Q: The target is a cytidine deaminase from the Terrabacteria group.

Target sequence: MLLDAARTAATHAYAPYSRFEVGAALSTPTGEVFTGCNVENASFGETICAERVAVTTMVAAGHRSIDAIAVVGSTDPCWPCGACRQVLAEFGCRRVIVDGPEGPMEMEFTDLLPHAFGGPA

Starting minibinder: RKFVRVFEADVKQQIEIARNVAELNDLELLEGFAEYARREIALIAGGALPEDRPDVRRLRAELERAIEEILREKRAQ

Co-folded model of the target and the binder:
């Protein structure tokens, strides 16, 4: 399951400043899975979010479409960060899955970023 | 409203992180985070505009008040 992969990825996070460890796992429409964890920097603008690590890994492997992404953090729920919502939109992300207080929650991506630049084609 | 509930969680999360960063007792680091958190929340809110959203405005003000309070406490030390 994507949530399990995201949970595993979160254990590798580098978050000494926030102590907020995040993991992400995305799936392509054809079933490939790519993961990431956040990598903080003391200059917070240089922080790389877990979602972005997963997306860049996907593209580096030759895939350009996202079906779903699961995000897990220190709180329930942990939604994708603001900048990464636009990045997910670029590759046509359809669904977002998080841990909720009563179990997994799923949301249509357009509920997170209703007015994305460009939008999926 | 699903976006507003997500946005509320986004704001709460940034405030919690700010408190964690404040515990490191490094004012410059905390000030850098405050600037980052404001930018992140502005990016999320921009995806919800073009219309006036009082609940989004209220939540953004909540973030600002919380960050200002955390900074004020650390600057007084």
């Amino acid at each position: 399951m994507l949530l399990d992969a995201a949970r595993t990825a979160a254990t590798h996070a580098y978050a000494p400043y926030s102590r907020f460890e995040v993991g992400a796992a995305l799936s392509t429409p054809t079933g490939e899975v790519f993961t990431g964890c956040n990598v903080e920097n003391a200059s917070f603008g240089e922080t790389i979010c877990a979602e972005r690590v997963a997306v860049t890994t996907m593209v580096a492997a030759g895939h350009r479409s996202i079906d779903a992404i699961a995000v897990v953090g220190s709180t329930d729920p942990c939604w994708p960060c603001g900048a990464c919502r636009q990045v997910l939109a670029e590759f046509g992300c359809r669904r977002v899955i998080v841990d909720g207080p009563e179990g997994p929650m799923e949301m249509e991506f357009t509920d997170l970023l209703p007015h994305a630049f460009g939008g999926p084609a | 409203r699903k976006f507003v509930r997500v946005f509320e969680a986004d704001v709460k999360q940034q405030i919690e992180i700010a408190r964690n960063v404040a515990e490191l007792n490094d004012l410059e680091l905390l000030e850098g985070f405050a600037e980052y958190a404001r930018r992140e929340i502005a990016l999320i809110a921009g995806g919800a505009l073009p219309e006036d959203r009082p609940d989004v405005r209220r939540l953004r003000a909540e973030l600002e008040r919380a960050i200002e309070e955390i900074l004020r406490e650390k600057r007084a030390q």

A: Every structure and binding outcome here is a computed prediction, and none has been measured.

Q: What does L49→Y do? The binder's L49 sits in a loop and only grazes the target's H115.

A: It is predicted to be harmless, but no better. The tyrosine also just brushes H115, so the starting design remains the baseline.

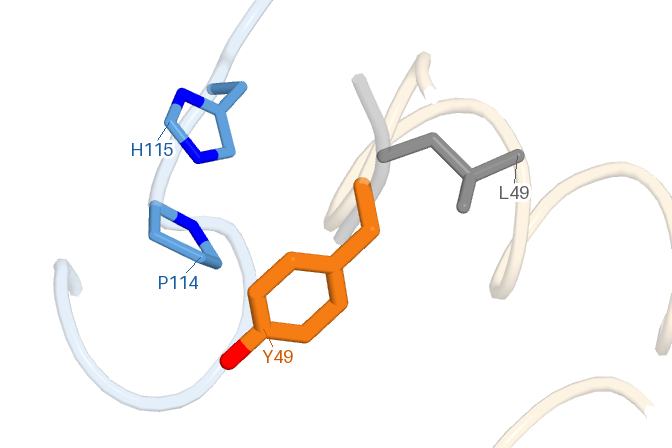
L49→Y beside target P114 and H115, with the old side chain gray, the new one orange and target residues blue. Only one of the repeated predictions is pictured each time, with dashes for its possible hydrogen bonds; the text goes by what most predictions agree on, which may be fewer bonds.

Q: And E23→M + E40→Y? E23, in the binder's first helix, has no steady contact, while E40, in its second, hydrogen-bonds to the backbone of target G82 and A83.

A: The pair is computed to be unfavorable and is dropped. The mutant has no reliable docked position. Replacing a backbone-binding carboxylate with a bulky ring is a plausible cause, but the two substitutions cannot be separated.

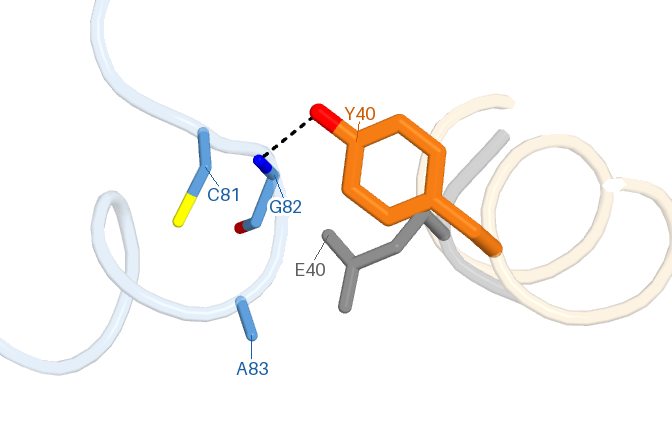
E40→Y with target C81, G82 and A83.

Q: How about F33→S + P50→V? F33, in the second helix, rests on target F44, and P50, in the third, skims target H115.

A: Predicted affinity holds about level, so neither is kept. S33 still touches F44, while V50 has no steady partner. Binder L49 settles against H115, and binder G47 loses its backbone hydrogen bond to it. The ring at 33 may be dispensable, though opposing effects could be cancelling.

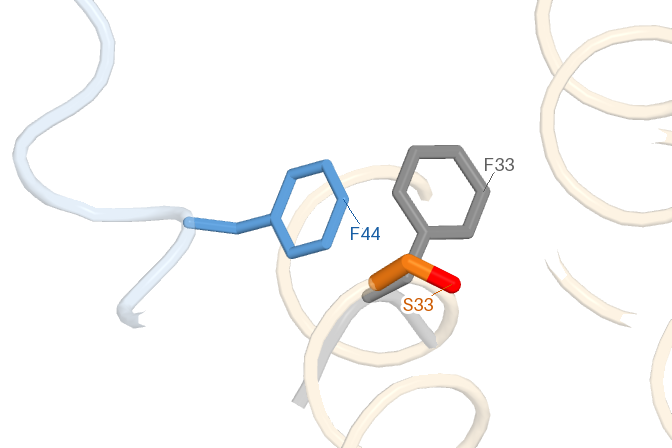
F33→S next to target F44.

Q: What if the loop leucine near target H115 changes by L49→R?

A: The modelled interface improves, and this mutant becomes the baseline. R49 lies against target P114, and binder L43 gains contact with target G82. No salt bridge appears, so the benefit may come from arginine's long, flexible chain reaching a surface that leucine and tyrosine miss.

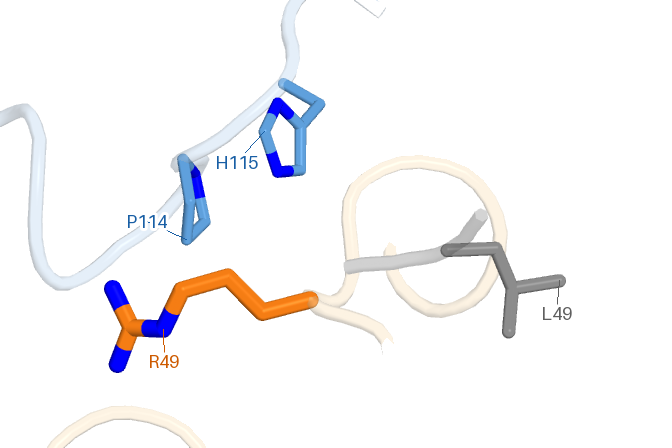
L49→R with target P114 and H115, the old binder overlaid on the new pose.

Q: What about G47→S? This second-helix glycine makes a backbone-to-backbone hydrogen bond with target H115.

A: Serine is predicted to be tolerated, without a gain, so the baseline stands. The hydrogen bond gives way to packing on target L113 and H115, apparently an even trade.

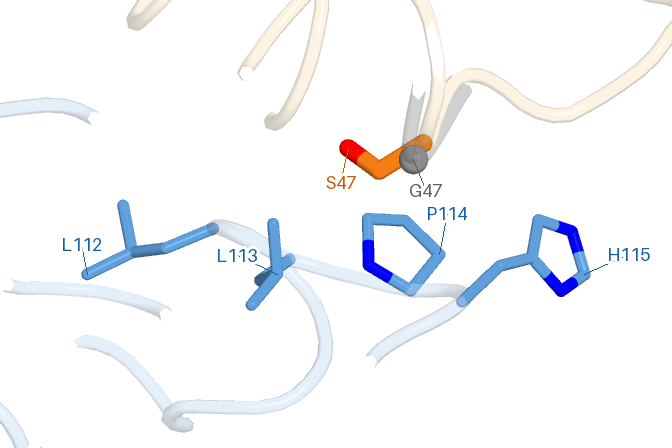
G47→S alongside target L112, L113, P114 and H115.

Q: V6, in the first helix, nestles against target W79, M107 and L112. How does V6→F fare?

A: Predicted affinity falls, and valine stays. The ring keeps those partners and adds target D111, but binder N20 loses its packing on target S18. Extra bulk on this hydrophobic patch may nudge the helix out of place.

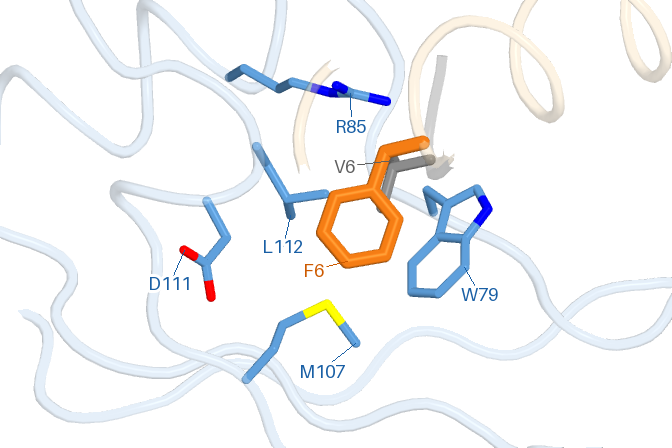
V6→F among target W79, R85, M107, D111 and L112.

Q: What comes of F3→I + E23→F? Both are in the first helix, where F3 now lies on target L112 and P114, and E23 forms a salt bridge with target R19.

A: Together they are predicted to be severely damaging and are discarded. No dependable binding arrangement emerges. The mutant gives up both an aromatic contact and a charge pair, and either loss could be responsible.

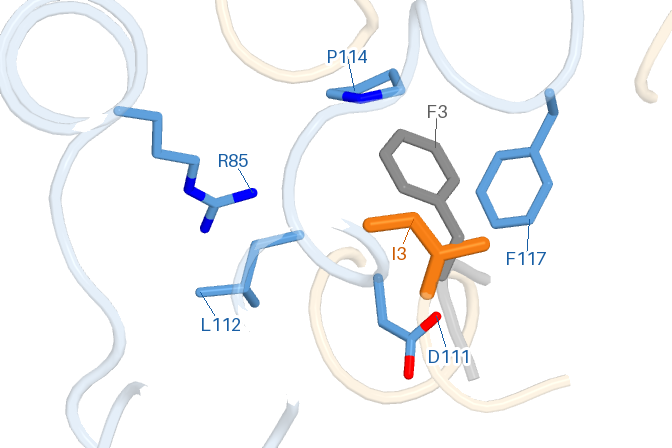
F3→I with target R85, D111, L112, P114 and F117.

Q: And F3→W alone, over the same target L112 and P114?

A: The modelled interface is about as good as before, and phenylalanine stays. Tryptophan covers P114 and hydrogen-bonds to the L112 backbone. That gain seems to be offset, as binder E40 and G47 lose their hydrogen bonds to target A83 and H115, and binder R49 leaves P114.

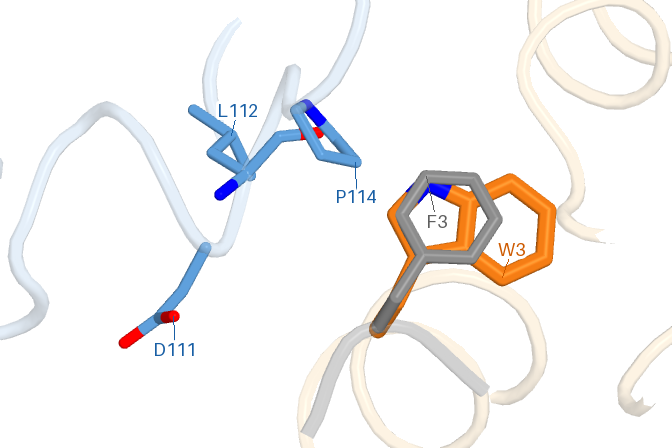
F3→W near target D111, L112 and P114.

Q: E16, midway along the first helix, hardly reaches target T75. What does E16→Y do?

A: This substitution is computed to be favorable and joins the baseline. Y16 packs against both T75 and F20 of the target. A broad ring probably covers that aromatic side chain and threonine better than a charged glutamate can.

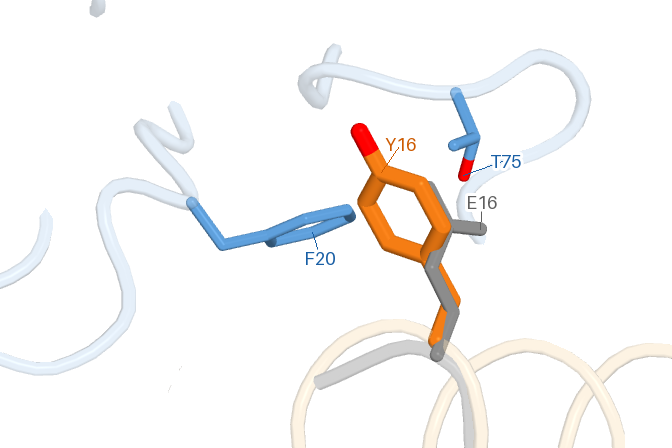
E16→Y with target F20 and T75.

Q: What about R39→F, at a second-helix position with no lasting target contact?

A: It is predicted to be harmful, so arginine remains. Phenylalanine finds no steady partner either, leaving the contacts unable to explain the result. An exposed hydrophobic ring may simply suit this spot less than a charge.

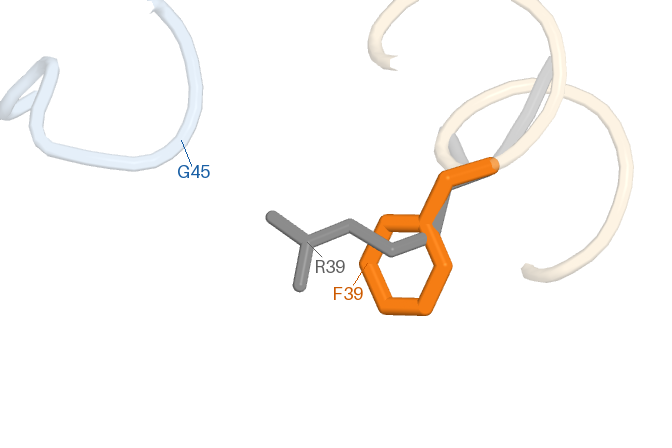
R39→F near target G45.

Q: How does V6→M do in valine's place against target W79, M107 and L112?

A: The modelled interface deteriorates, and the mutant is set aside. Methionine retains those contacts and reaches target D111, while binder Q13 gains a hydrogen bond to target T75. As with phenylalanine, added contacts bring no benefit, suggesting that space here is limited.

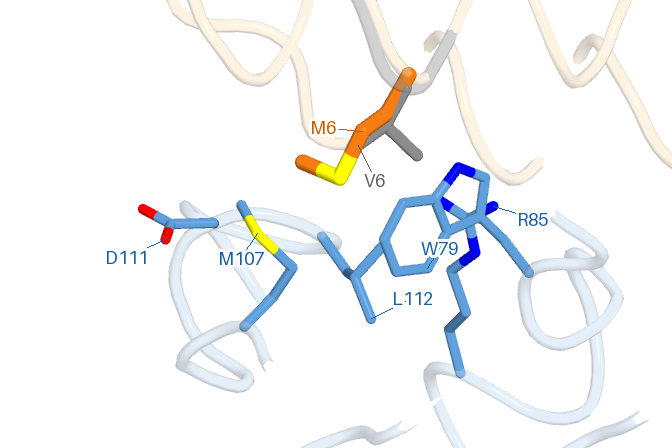
V6→M among target W79, R85, M107, D111 and L112.

Q: And V6→A, on that same patch of target W79, M107 and L112?

A: Predicted affinity rises, making this the new baseline. Alanine gives up L112 but keeps W79 and M107, and binder A9 now meets target P77. The smaller side chain probably lets the helix sit closer, and alanine also favors helices more than valine does.

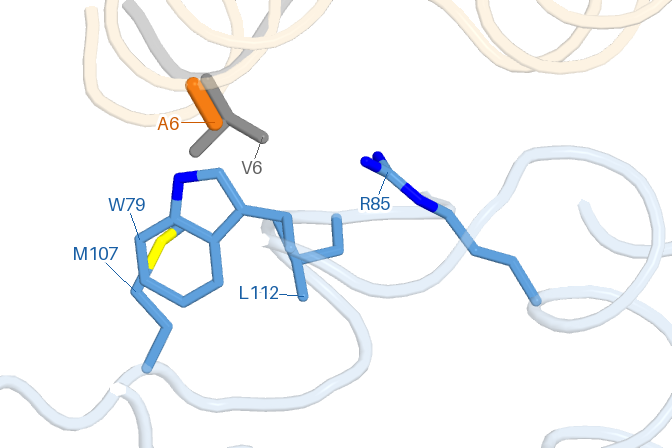
V6→A with target W79, R85, M107 and L112.

Q: G32, in the second helix, makes only glancing contact with target F44. What happens with G32→Y?

A: The result is computed to be unfavorable, so glycine is retained. Tyrosine packs on target S43 and hydrogen-bonds to it and to the target's G45 backbone. However, the bonds from binder E40 to target A83 and binder G47 to target H115 disappear, suggesting that the ring displaces the rest of the helix.

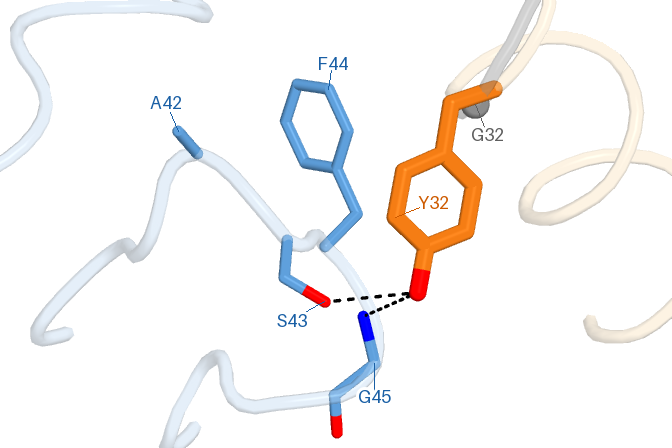
G32→Y beside target A42, S43, F44 and G45.

Q: What does F3→L do to the binder, given that the ring sits on target L112 and P114?

A: Predicted affinity falls sharply, and F3 stays. The mutant has no convincing docked pose. Since tryptophan is tolerated, the site seems to need a broad aromatic face rather than just a hydrophobic group. That also makes F3→I a likely culprit in the earlier pair, without clearing E23→F.

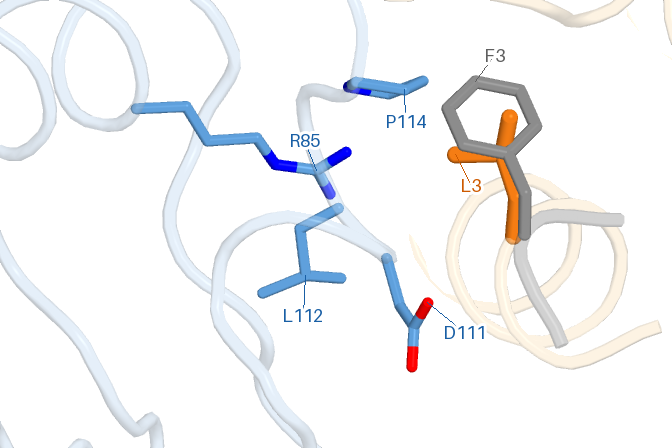
F3→L with target R85, D111, L112 and P114.

Q: How about A6→S, where alanine touches target W79 and M107?

A: Serine is predicted to be damaging and is not kept. It holds on to W79 but loses M107. A hydroxyl probably suits these nonpolar neighbors poorly, so small size alone does not seem sufficient.

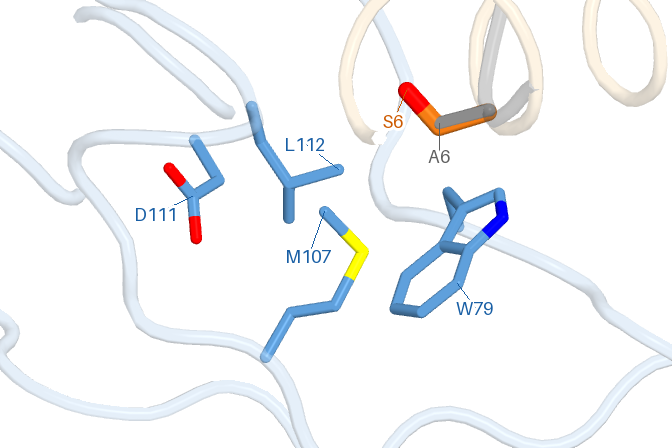
A6→S near target W79, M107, D111 and L112.

Q: One helical turn along, A9 rests on target P77. What follows from A9→K?

A: The modelled interface deteriorates, leaving alanine in place. Lysine still touches P77 but gains no charged partner, and binder Y36 loses contact with target G45. A long, charged chain may hinder a close approach here.

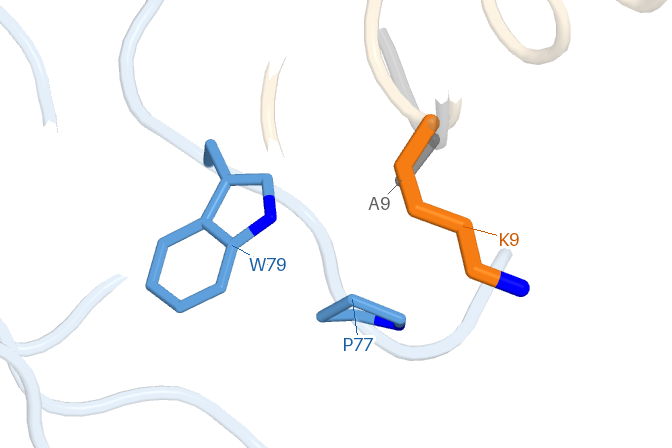
A9→K with target P77 and W79.

Q: What about L29→I + G47→S? L29, early in the second helix, contacts target Y17, A42 and F44, while G47 has its backbone bond to target H115.

A: The combination is predicted to be advantageous, and both enter the baseline. I29 keeps Y17 and F44 but leaves A42, and S47 trades the bond for packing on target L113. Binder L24 shifts from target Y17 to S18 and R19, and binder N25 hydrogen-bonds to the Y17 backbone. G47→S alone was neutral on an earlier baseline, which hints that isoleucine helps reseat this region, but the two could be cooperating.

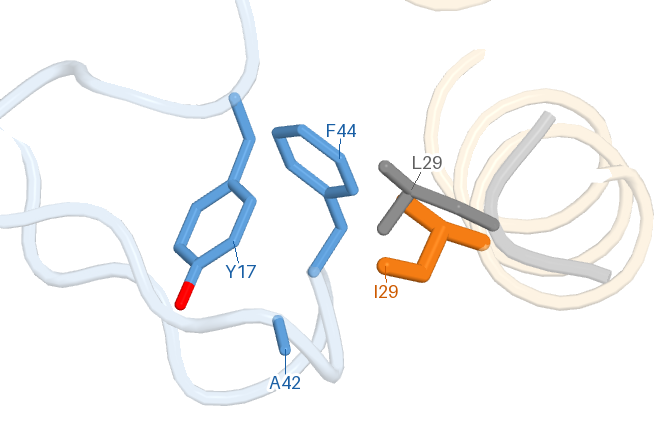
L29→I with target Y17, A42 and F44.

Q: And Y16→F, where the tyrosine lies against target F20 and T75?

A: Predicted affinity is essentially unchanged, so tyrosine stays. Phenylalanine makes the same contacts, implying that the ring matters more than the hydroxyl.

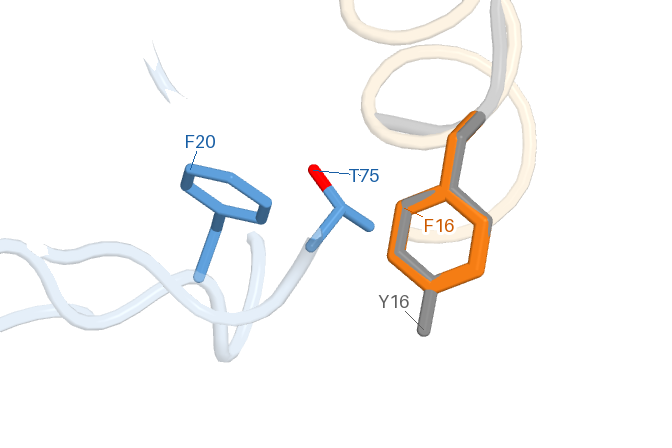
Y16→F with target F20 and T75.

Q: Which design is best overall?

A: The one carrying V6→A + E16→Y + L29→I + G47→S + L49→R. Its predicted binding is far better than the starting design's, and its interface is modelled with confidence.

Final sequence: RKFVRAFEADVKQQIYIARNVAELNDLEILEGFAEYARREIALIAGSARPEDRPDVRRLRAELERAIEEILREKRAQ

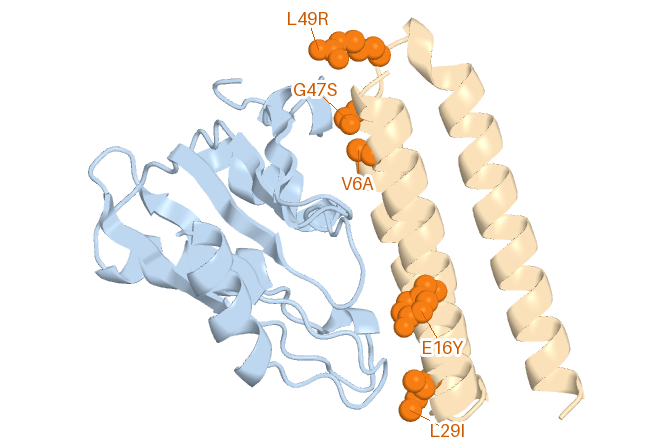
The final complex, with the target pale blue, the binder pale orange and side chains that differ from the start as orange spheres.

Q: What does this target want from a binder?

A: Along the binder's first helix, the predictions favor an aromatic at 3 over target L112 and P114, and another at 16 against target F20 and T75. Between them they favor small, nonpolar alanines, at 6 on target W79 and M107 and at 9 on target P77. Binder K2 and D10 form salt bridges with target D111 and R85, and binder N20 and N25 bond to the target backbone at S18 and Y17, though none of these four is varied.

In the second helix, binder I29, F33 and Y36 gather around target F44. Binder E40 bonds to the backbone of target G82 and A83, with binder L43 and I44 packing nearby. Position 47 accepts glycine or serine, and arginine at 49 is favored for reaching target P114.

The predictions argue against an aliphatic residue at 3, bulk or a hydroxyl at 6, lysine at 9, and rings at 32 or 39. They favor side chains that add contact while letting both helices stay seated.